# Substitutions in a minibinder against a flavin reductase

The target, a Burkholderiaceae flavin reductase or one domain of it, had this sequence: MARIGAAVNIITTTTPSGDVGMTVSAVCSVTDDPATVLVCIGRSSRQYGHFSTAGIICVNVLSHEHEVLAPIFAGKGDIQMNERFTYGEWIRLVTGAPVLATATASLDCTVDRSVDIGTHTVFFCAVQGIHLGSSGSGLVYHGRAYHRLP

The starting binder, 79 residues long, had this sequence: GSSSSSSSSSRRRERDEENLERALALFVEIMQLLEEGGSQREINRLLAQLEEEYEEAKDNGSKFADIIRAMIAYLRAQM

Computed backbone of the complex, before any changes:
């Protein structure tokens, strides 16, 4: 297989001035007691400061149905942050961060610690709540779909 | 004893944290290459280095060994 790619996520948080989100690929689940996920954010990102100070991060795992949403949260079209959130159905779980209702899975987290690595910061995020989307999780765990996405 | 454990524990903690930081740097670099559509040869080279960091963590009994293993498993699933 010559194709190389990474899973796509939208990470979200909230601030006194409103909700913030950005599309990222560097997200990794590393432990399940306590449940912890790593999130890597480039320090040159416009949204970095919001994530580094908020203390909460929700990881929204995307599927093929989010092909329009992912570019918007990556900055395509120069759409203002508050308008970006009109392109999806967003709910809240436990931290107050926006949660994408249609995500394959959403991991609503608090930040335990962070480590600066080169141009990036790696956030260690403790999972406080999970939301599972109805359309993605069942199909993903069927043998045929899962085997085609190693 | 606690005094002996305290001194050797501090050096082990620093060693294990440095091992984790090297692993994190490799993880970030590989993720960037995957995102860019970078060379599979370069990704494989870096992944081999990350596997060496995992073996070091295992050999040292590092509490970070499971995290490094999870990084490797995650990266392989992206390929």
């Amino acid at each position: 297989m010559a194709r190389i790619g990474a899973a796509v996520n939208i990470i979200t948080t909230t601030t006194p001035s409103g909700d913030v989100g950005m599309t990222v690929s560097a997200v990794c689940s590393v432990t399940d007691d306590p449940a912890t996920v790593l999130v890597c954010i480039g320090r040159s990102s416009r949204q970095y400061g919001h994530f580094s100070t908020a203390g909460i991060i929700c990881v929204n795992v995307l599927s093929h149905e989010h092909e329009v949403l992912a570019p918007i949260f990556a900055g395509k079209g120069d759409i203002q942050m508050n308008e970006r959130f009109t392109y999806g159905e967003w709910i809240r779980l436990v931290t107050g961060a926006p949660v994408l209702a249609t995500a394959t899975a959403s991991l609503d987290c608090t930040v335990d610690r962070s480590v600066d690595i080169g141009t990036h910061t790696v956030f260690f995020c403790a999972v406080q709540g999970i939301h599972l989307g109805s359309s993605g999780s069942g199909l993903v765990y069927h043998g045929r779909a899962y085997h085609r996405l190693p | 004893g606690s005094s002996s454990s305290s001194s050797s524990s501090s050096r082990r903690r620093e060693r294990d944290e440095e091992n984790l930081e090297r692993a994190l740097a490799l993880f970030v670099e590989i993720m960037q290459l995957l995102e860019e559509g970078g060379s599979q040869r370069e990704i494989n080279r870096l992944l081999a280095q990350l596997e060496e960091e995992y073996e070091e963590a295992k050999d040292n009994g590092s509490k970070f060994a499971d995290i490094i293993r999870a990084m490797i498993a995650y990266l392989r699933a992206q390929m």

The site was a largely nonpolar set of target strands, including Cys28, Val30, Leu38, Cys40, Val115, Ile117, Val122 and Phe124, together with nearby loops. The starting binder met it with helices 1 and 3. All structures and binding effects were predicted by computation, and none was measured.

## 1. Leucine 20 to tyrosine

Leucine 20, in binder helix 1, grazed target Phe124 and was changed to tyrosine. In this variant, predicted binding was much weaker than in the starting design. No reliable pose emerged, possibly because the larger, rigid ring did not fit beside Phe124.

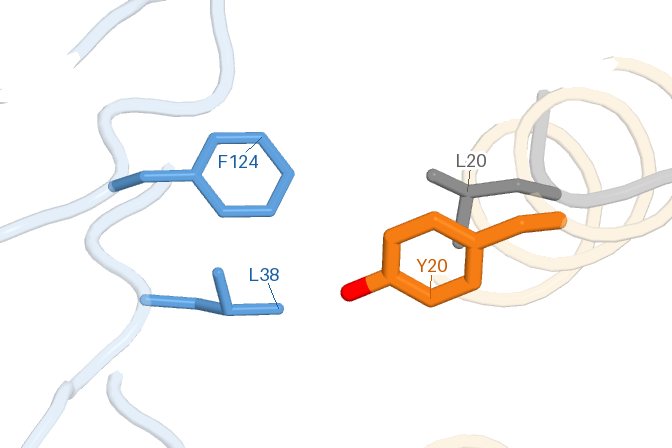
Leucine 20 to tyrosine near target Leu38 and Phe124, with the old side chain gray, the new one orange and target residues blue. Dashes in these pictures mark polar contacts in a single prediction; only those that persist from model to model count as bonds in the text.

## 2. Alanine 25 to methionine and isoleucine 67 to valine

Alanine 25 in helix 1, which brushed target Ile117, became methionine. Isoleucine 67 in helix 3, which rested against target Phe124, became valine. Modelled binding was far worse than that of the best design so far. The binder could not be placed with confidence, and this trial alone could not separate the two substitutions.

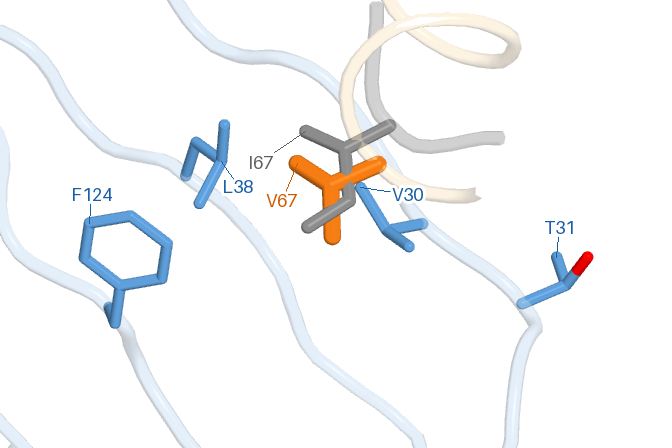
Isoleucine 67 to valine, with target Val30, Thr31, Leu38 and Phe124.

## 3. Alanine 25 to leucine and glycine 38 to tyrosine

Alanine 25, at the edge of target Ile117, became leucine, while glycine 38, a binder loop residue without lasting target contact, became tyrosine. Binding was predicted to be much weaker, and the pose was uncertain. Both variants that enlarged position 25 had fared badly, suggesting little room there, although losing a flexible loop glycine could also have mattered.

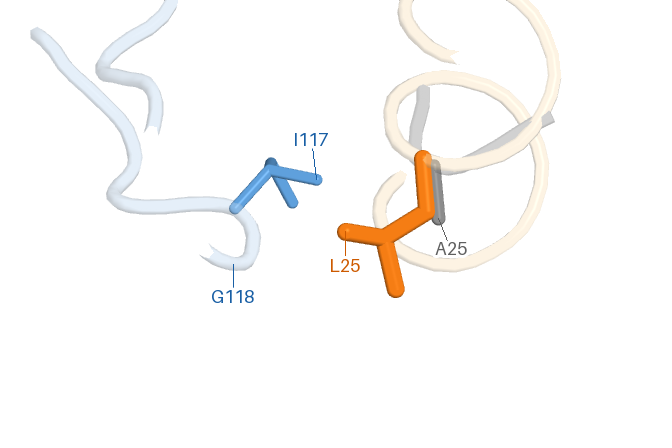
Alanine 25 to leucine, laid onto the earlier design's pose, with target Ile117 and Gly118.

## 4. Serine 39 to lysine

Serine 39, in a binder loop, had no consistent contact with the target and was changed to lysine. Predicted binding was essentially unaffected. The lysine found no steady partner either, so its added length and charge probably stayed in solvent. Serine was retained.

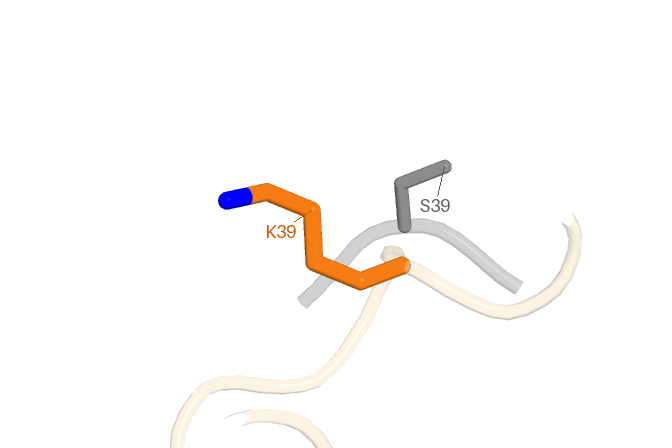
Serine 39 to lysine, with no target residue close enough to be drawn.

## 5. Leucine 34 to methionine and arginine 76 to methionine

Leucine 34 in helix 1 lightly touched target Ile4, Gly5 and Ala6, whereas arginine 76 in helix 3 made no regular target contact. Both became methionine. This variant was expected to bind more weakly than the best design so far. Neither methionine held a contact with the target. A more flexible side chain at 34 may have given up the light contact there, but removing the charge at 76 could also have contributed.

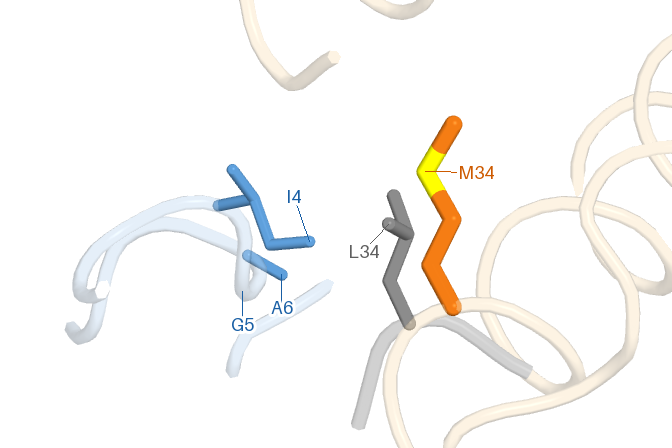
Leucine 34 to methionine, with target Ile4, Gly5 and Ala6.

## 6. Tyrosine 74 to leucine

Tyrosine 74 in helix 3 was changed to leucine. The tyrosine had lain against target Val27 and Cys28 and formed a hydrogen bond to the Val27 backbone. Computed binding was far worse than that of the best design so far, with no dependable pose. A leucine side chain cannot form hydrogen bonds, so the likely cost was the loss of this polar anchor.

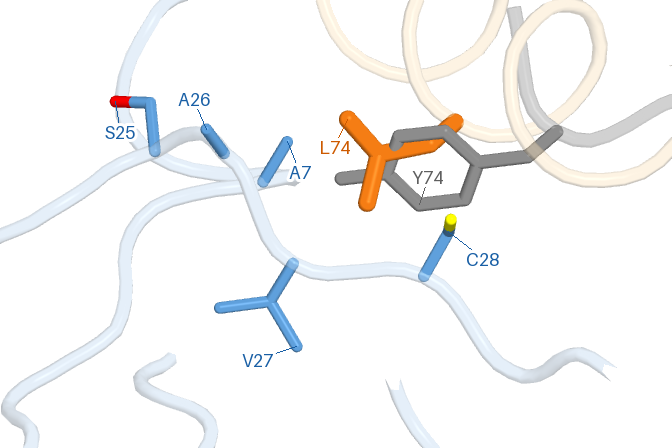
Tyrosine 74 to leucine, with target Ala7, Ser25, Ala26, Val27 and Cys28.

## 7. Isoleucine 67 to leucine

Isoleucine 67, in contact with target Phe124, was changed to its isomer leucine. Predicted binding was much weaker, and the binder had no well-defined placement. Since size and hydrophobicity hardly changed, shape was the probable cause: isoleucine branches at the beta carbon, next to the backbone, and leucine one carbon farther out.

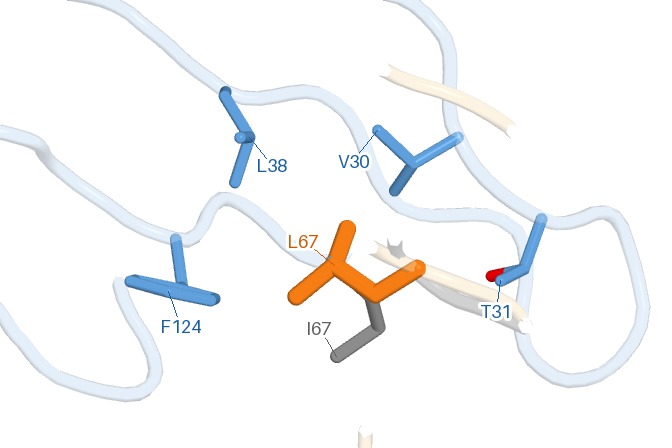
Isoleucine 67 to leucine, with target Val30, Thr31, Leu38 and Phe124.

## 8. Isoleucine 67 to valine

Isoleucine 67, beside target Phe124, was next changed to valine on its own. Modelled binding was about the same, and isoleucine was kept. Valine sat against target Val30 instead of Phe124. It shares isoleucine's beta branch, which may explain why it was tolerated where leucine was not. The result also pointed to methionine 25 as the likelier problem in trial 2.

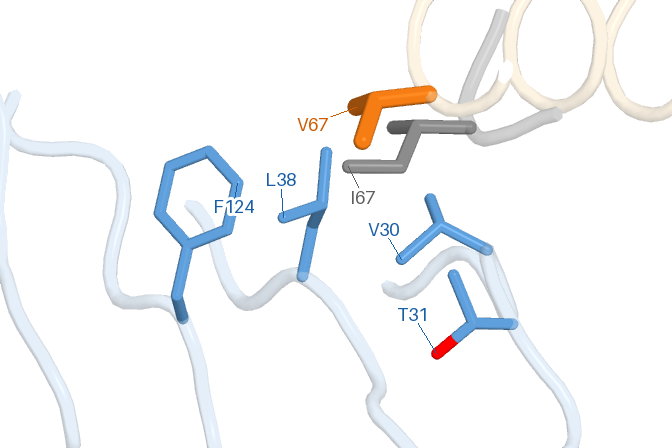
Isoleucine 67 to valine, with target Val30, Thr31, Leu38 and Phe124.

## 9. Leucine 24 to serine and methionine 79 to valine

Leucine 24 in helix 1, nestled among target Val115, Ile117, Val122 and Phe124, became serine. Methionine 79, the binder's last residue, which skimmed target Arg3, became valine. The variant's predicted hold on the target was much weaker than that of the best design so far, and no trustworthy pose was found. Small, polar serine would leave the hydrophobic patch uncovered, making it the more plausible cause, though it was not tested alone.

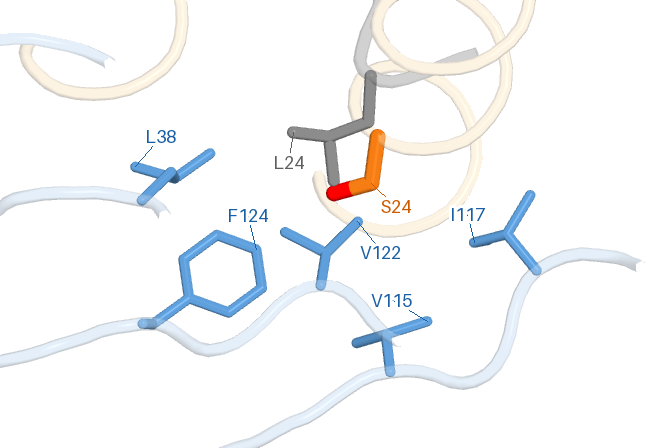
Leucine 24 to serine, with target Leu38, Val115, Ile117, Val122 and Phe124.

## 10. Leucine 24 to methionine

Leucine 24, on the same patch of target Val115, Ile117, Val122 and Phe124, was changed to methionine. Expected binding was far worse than that of the best design so far. The pose was again unresolved. Methionine is nonpolar but unbranched and flexible, so the patch appeared to need leucine's compact shape as well as its hydrophobicity.

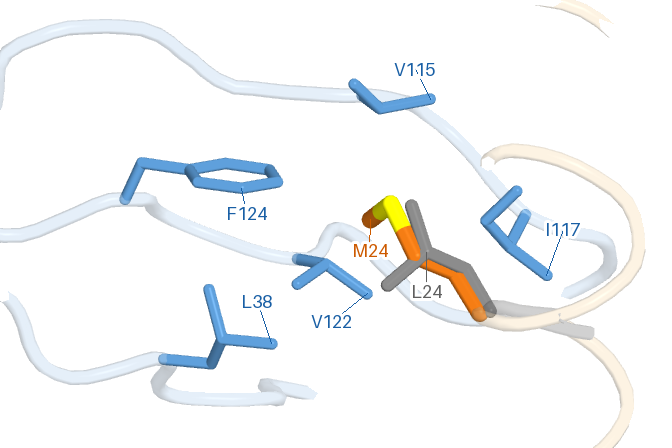
Leucine 24 to methionine, laid onto the earlier design's pose, with target Leu38, Val115, Ile117, Val122 and Phe124.

## 11. Leucine 34 to isoleucine

Leucine 34, in marginal contact with target Ile4, Gly5 and Ala6, was changed to isoleucine. Predicted binding was stronger, and this variant became the best design so far. Isoleucine settled firmly against Gly5 and Ala6. Its bulk lies close to the helix backbone, which probably suited these small target residues better than the shape of leucine or methionine.

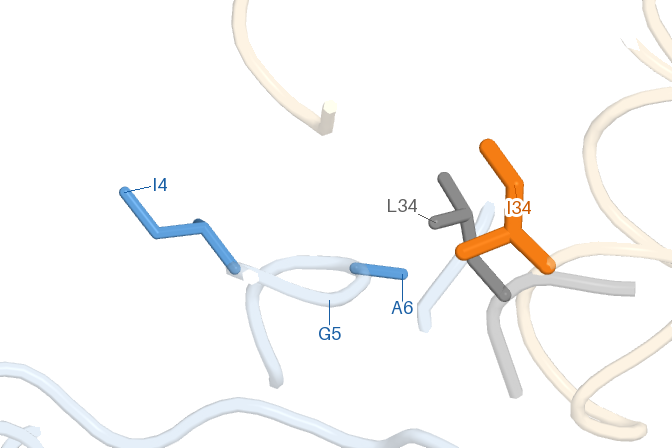
Leucine 34 to isoleucine, with target Ile4, Gly5 and Ala6.

## 12. Phenylalanine 27 to leucine

Phenylalanine 27 in helix 1, which covered target Cys28 and Cys40, was changed to leucine. Computed binding suffered greatly. Leucine made only glancing contact with target Leu38 and Cys40 and no longer reached Cys28. The smaller side chain apparently could not fill the space occupied by the ring.

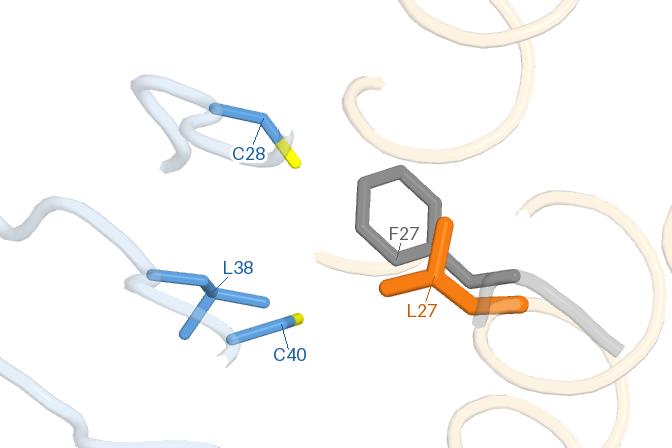
Phenylalanine 27 to leucine, with target Cys28, Leu38 and Cys40.

## 13. Methionine 71 to leucine

Methionine 71 in helix 3, which leaned on target Leu38, was changed to leucine. This variant was predicted to bind more tightly than the best design so far, and replaced it, carrying isoleucine 34 forward. Leucine lay against target Cys28 instead, while binder Leu24 lost its close contacts with target Val115 and Val122. A less flexible side chain beside Cys28 may have outweighed those losses, but the contacts alone did not explain the gain.

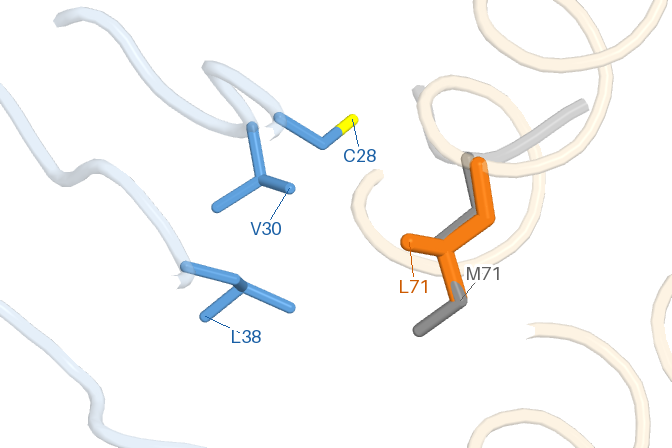
Methionine 71 to leucine, with target Cys28, Val30 and Leu38.

## 14. Tyrosine 74 to leucine

Tyrosine 74 was changed to leucine in the updated design. Here the tyrosine formed hydrogen bonds to the backbones of both target Ser25 and Val27, and still lay against Val27 and Cys28. Modelled binding was far worse than that of the best design so far. As in trial 6, no credible pose remained, consistent with a need for a hydrogen-bonding side chain.

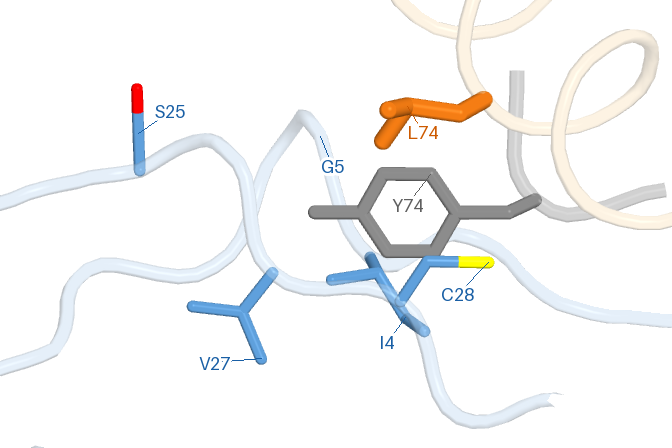
Tyrosine 74 to leucine, with target Ile4, Gly5, Ser25, Val27 and Cys28.

## 15. Alanine 70 to glutamine

Alanine 70 in helix 3, which sat against target Val30, was changed to glutamine. Predicted binding was about the same, and alanine was retained. Glutamine kept the Val30 contact and reached target Thr31, forming hydrogen bonds to its side chain and backbone. These may merely have repaid the cost of displacing water and immobilizing a long side chain.

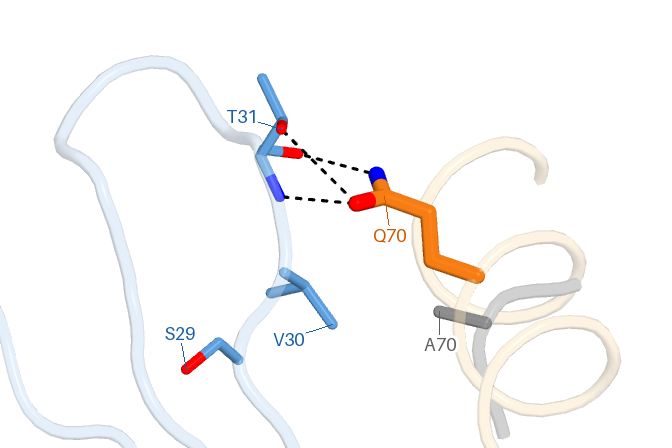
Alanine 70 to glutamine, with target Ser29, Val30 and Thr31.

## 16. Phenylalanine 27 to tyrosine and tyrosine 74 to leucine

Phenylalanine 27, against target Cys28 and Cys40, became tyrosine. Tyrosine 74, hydrogen bonded to the target backbone at Ser25 and Val27, became leucine. Binding was expected to suffer severely, and the binder's placement was uncertain. Leucine 74 had done as much by itself, so the trial showed only that tyrosine 27 did not compensate for it.

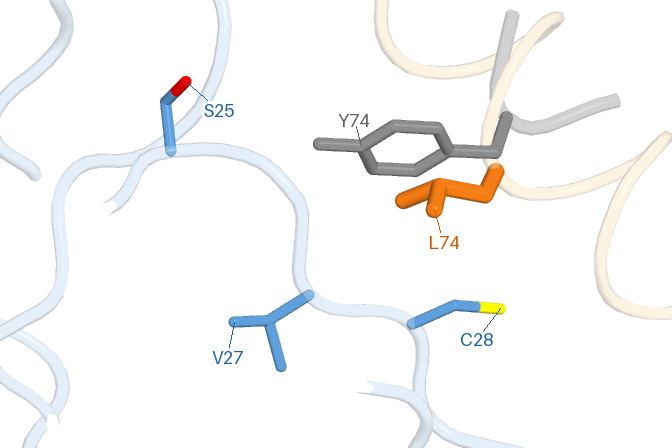
Tyrosine 74 to leucine, with target Ser25, Val27 and Cys28.

## 17. Methionine 31 to isoleucine

Methionine 31 in helix 1, which stretched across target Ser25 and Ala26, was changed to isoleucine. In this variant, computed binding was much weaker than in the best design so far. Isoleucine kept Ala26 but lost Ser25, although binder Ile34 gained contact with target Ile4. Methionine's longer, more pliable chain probably followed this target loop better.

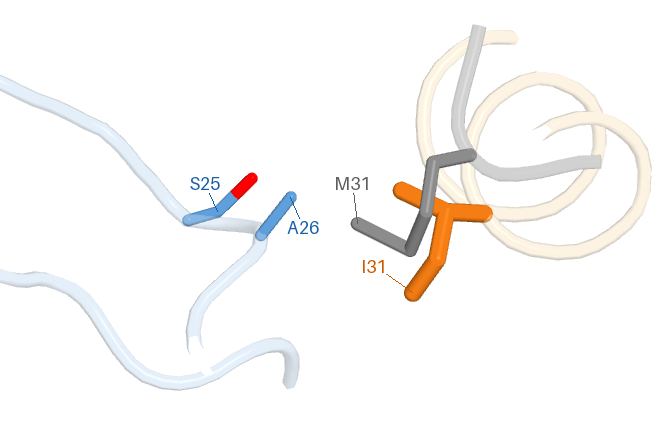
Methionine 31 to isoleucine, with target Ser25 and Ala26.

## 18. Tyrosine 74 to lysine and glutamine 78 to serine

Tyrosine 74, which lay against target Val27 and Cys28 and hydrogen bonded to the Ser25 and Val27 backbones, became lysine. Glutamine 78, also in helix 3 and hydrogen bonded to the target Ala7 backbone, became serine. Predicted binding was better than that of the best design so far, and both substitutions were carried forward.

Lysine preserved the Val27 hydrogen bond and the Cys28 contact, while serine only brushed target Ile4, Gly5 and Ala6. Binder Ile34 gained a backbone-to-backbone hydrogen bond with target Gly143, and binder Phe27 lost contact with Cys28. Like tyrosine and unlike leucine, lysine has a hydrogen-bond donor at the end of a long nonpolar stem, which likely explained why it was accepted. Neither substitution could be credited with the gain individually.

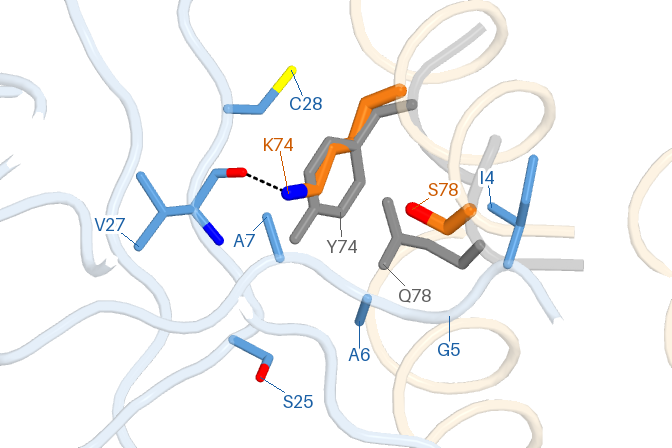
Tyrosine 74 to lysine and glutamine 78 to serine, with target Ile4, Gly5, Ala6, Ala7, Ser25, Val27 and Cys28.

## 19. Glutamate 35 to isoleucine

Glutamate 35 in helix 1 was changed to isoleucine. By this stage the glutamate rested on target Tyr141, and its backbone formed hydrogen bonds with those of target Gly143 and Arg144. Modelled binding was weaker, and glutamate was kept.

Isoleucine retained these interactions and added contact with target Ser25. Binder Ile34 gained contact with target Gly5, and binder Ser78 formed a backbone hydrogen bond to it. However, binder Met31 lost Ser25, and Ile34 lost its bond to Gly143. The branched side chain may have displaced its neighbors, or lacked a useful charge near target Arg144.

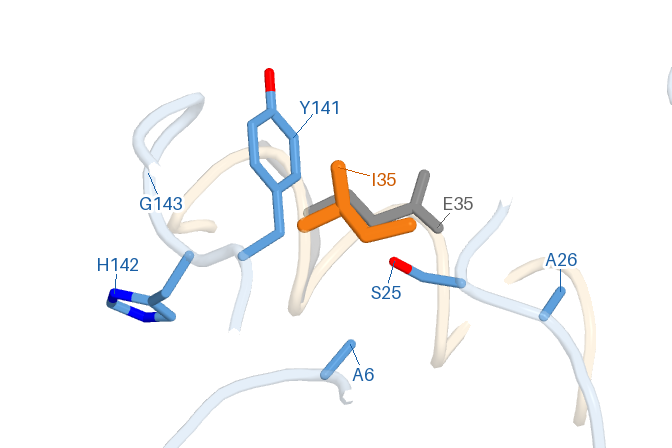
Glutamate 35 to isoleucine, with target Ala6, Ser25, Ala26, Tyr141, His142 and Gly143.

## Final design

The best design overall came from trial 18 and had this sequence: GSSSSSSSSSRRRERDEENLERALALFVEIMQLIEEGGSQREINRLLAQLEEEYEEAKDNGSKFADIIRALIAKLRASM

It carried leucine 34 to isoleucine, methionine 71 to leucine, tyrosine 74 to lysine and glutamine 78 to serine. It was predicted to bind far better than the starting design, and its interface was modelled with confidence.

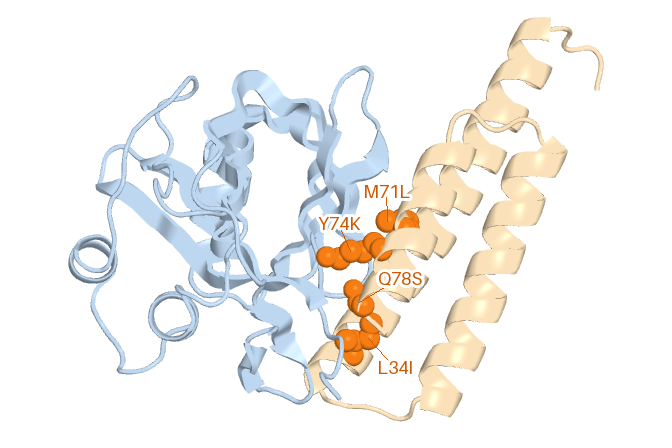
The final complex, with the target pale blue, the binder pale orange and side chains that differ from the start as orange spheres.

## What the predictions favored at this site

The predictions favored closely fitted nonpolar side chains on binder helix 1: leucine at 24 against target Ile117 and Val122, phenylalanine at 27 against Cys40, methionine at 31 across Ser25 and Ala26, and isoleucine at 34. Glutamate was preferred to isoleucine at 35, where the binder backbone bonded to the target loop at Gly143 and Arg144. Binder Glu21 and Val28 also contributed contacts but were never varied.

On helix 3, they favored a beta-branched residue at 67 near target Val30 and leucine at 71 against Cys28. Position 74 appeared to need a long hydrogen-bond donor reaching the target Val27 backbone, best supplied by lysine in combination with serine 78.

They argued against leucine at binder positions 27, 67 and 74, methionine at 24, isoleucine at 31, tyrosine at 20 and, less certainly, serine at 24 or larger residues at 25. Extra hydrogen bonds from position 70 and a positive charge at 39 brought no predicted benefit.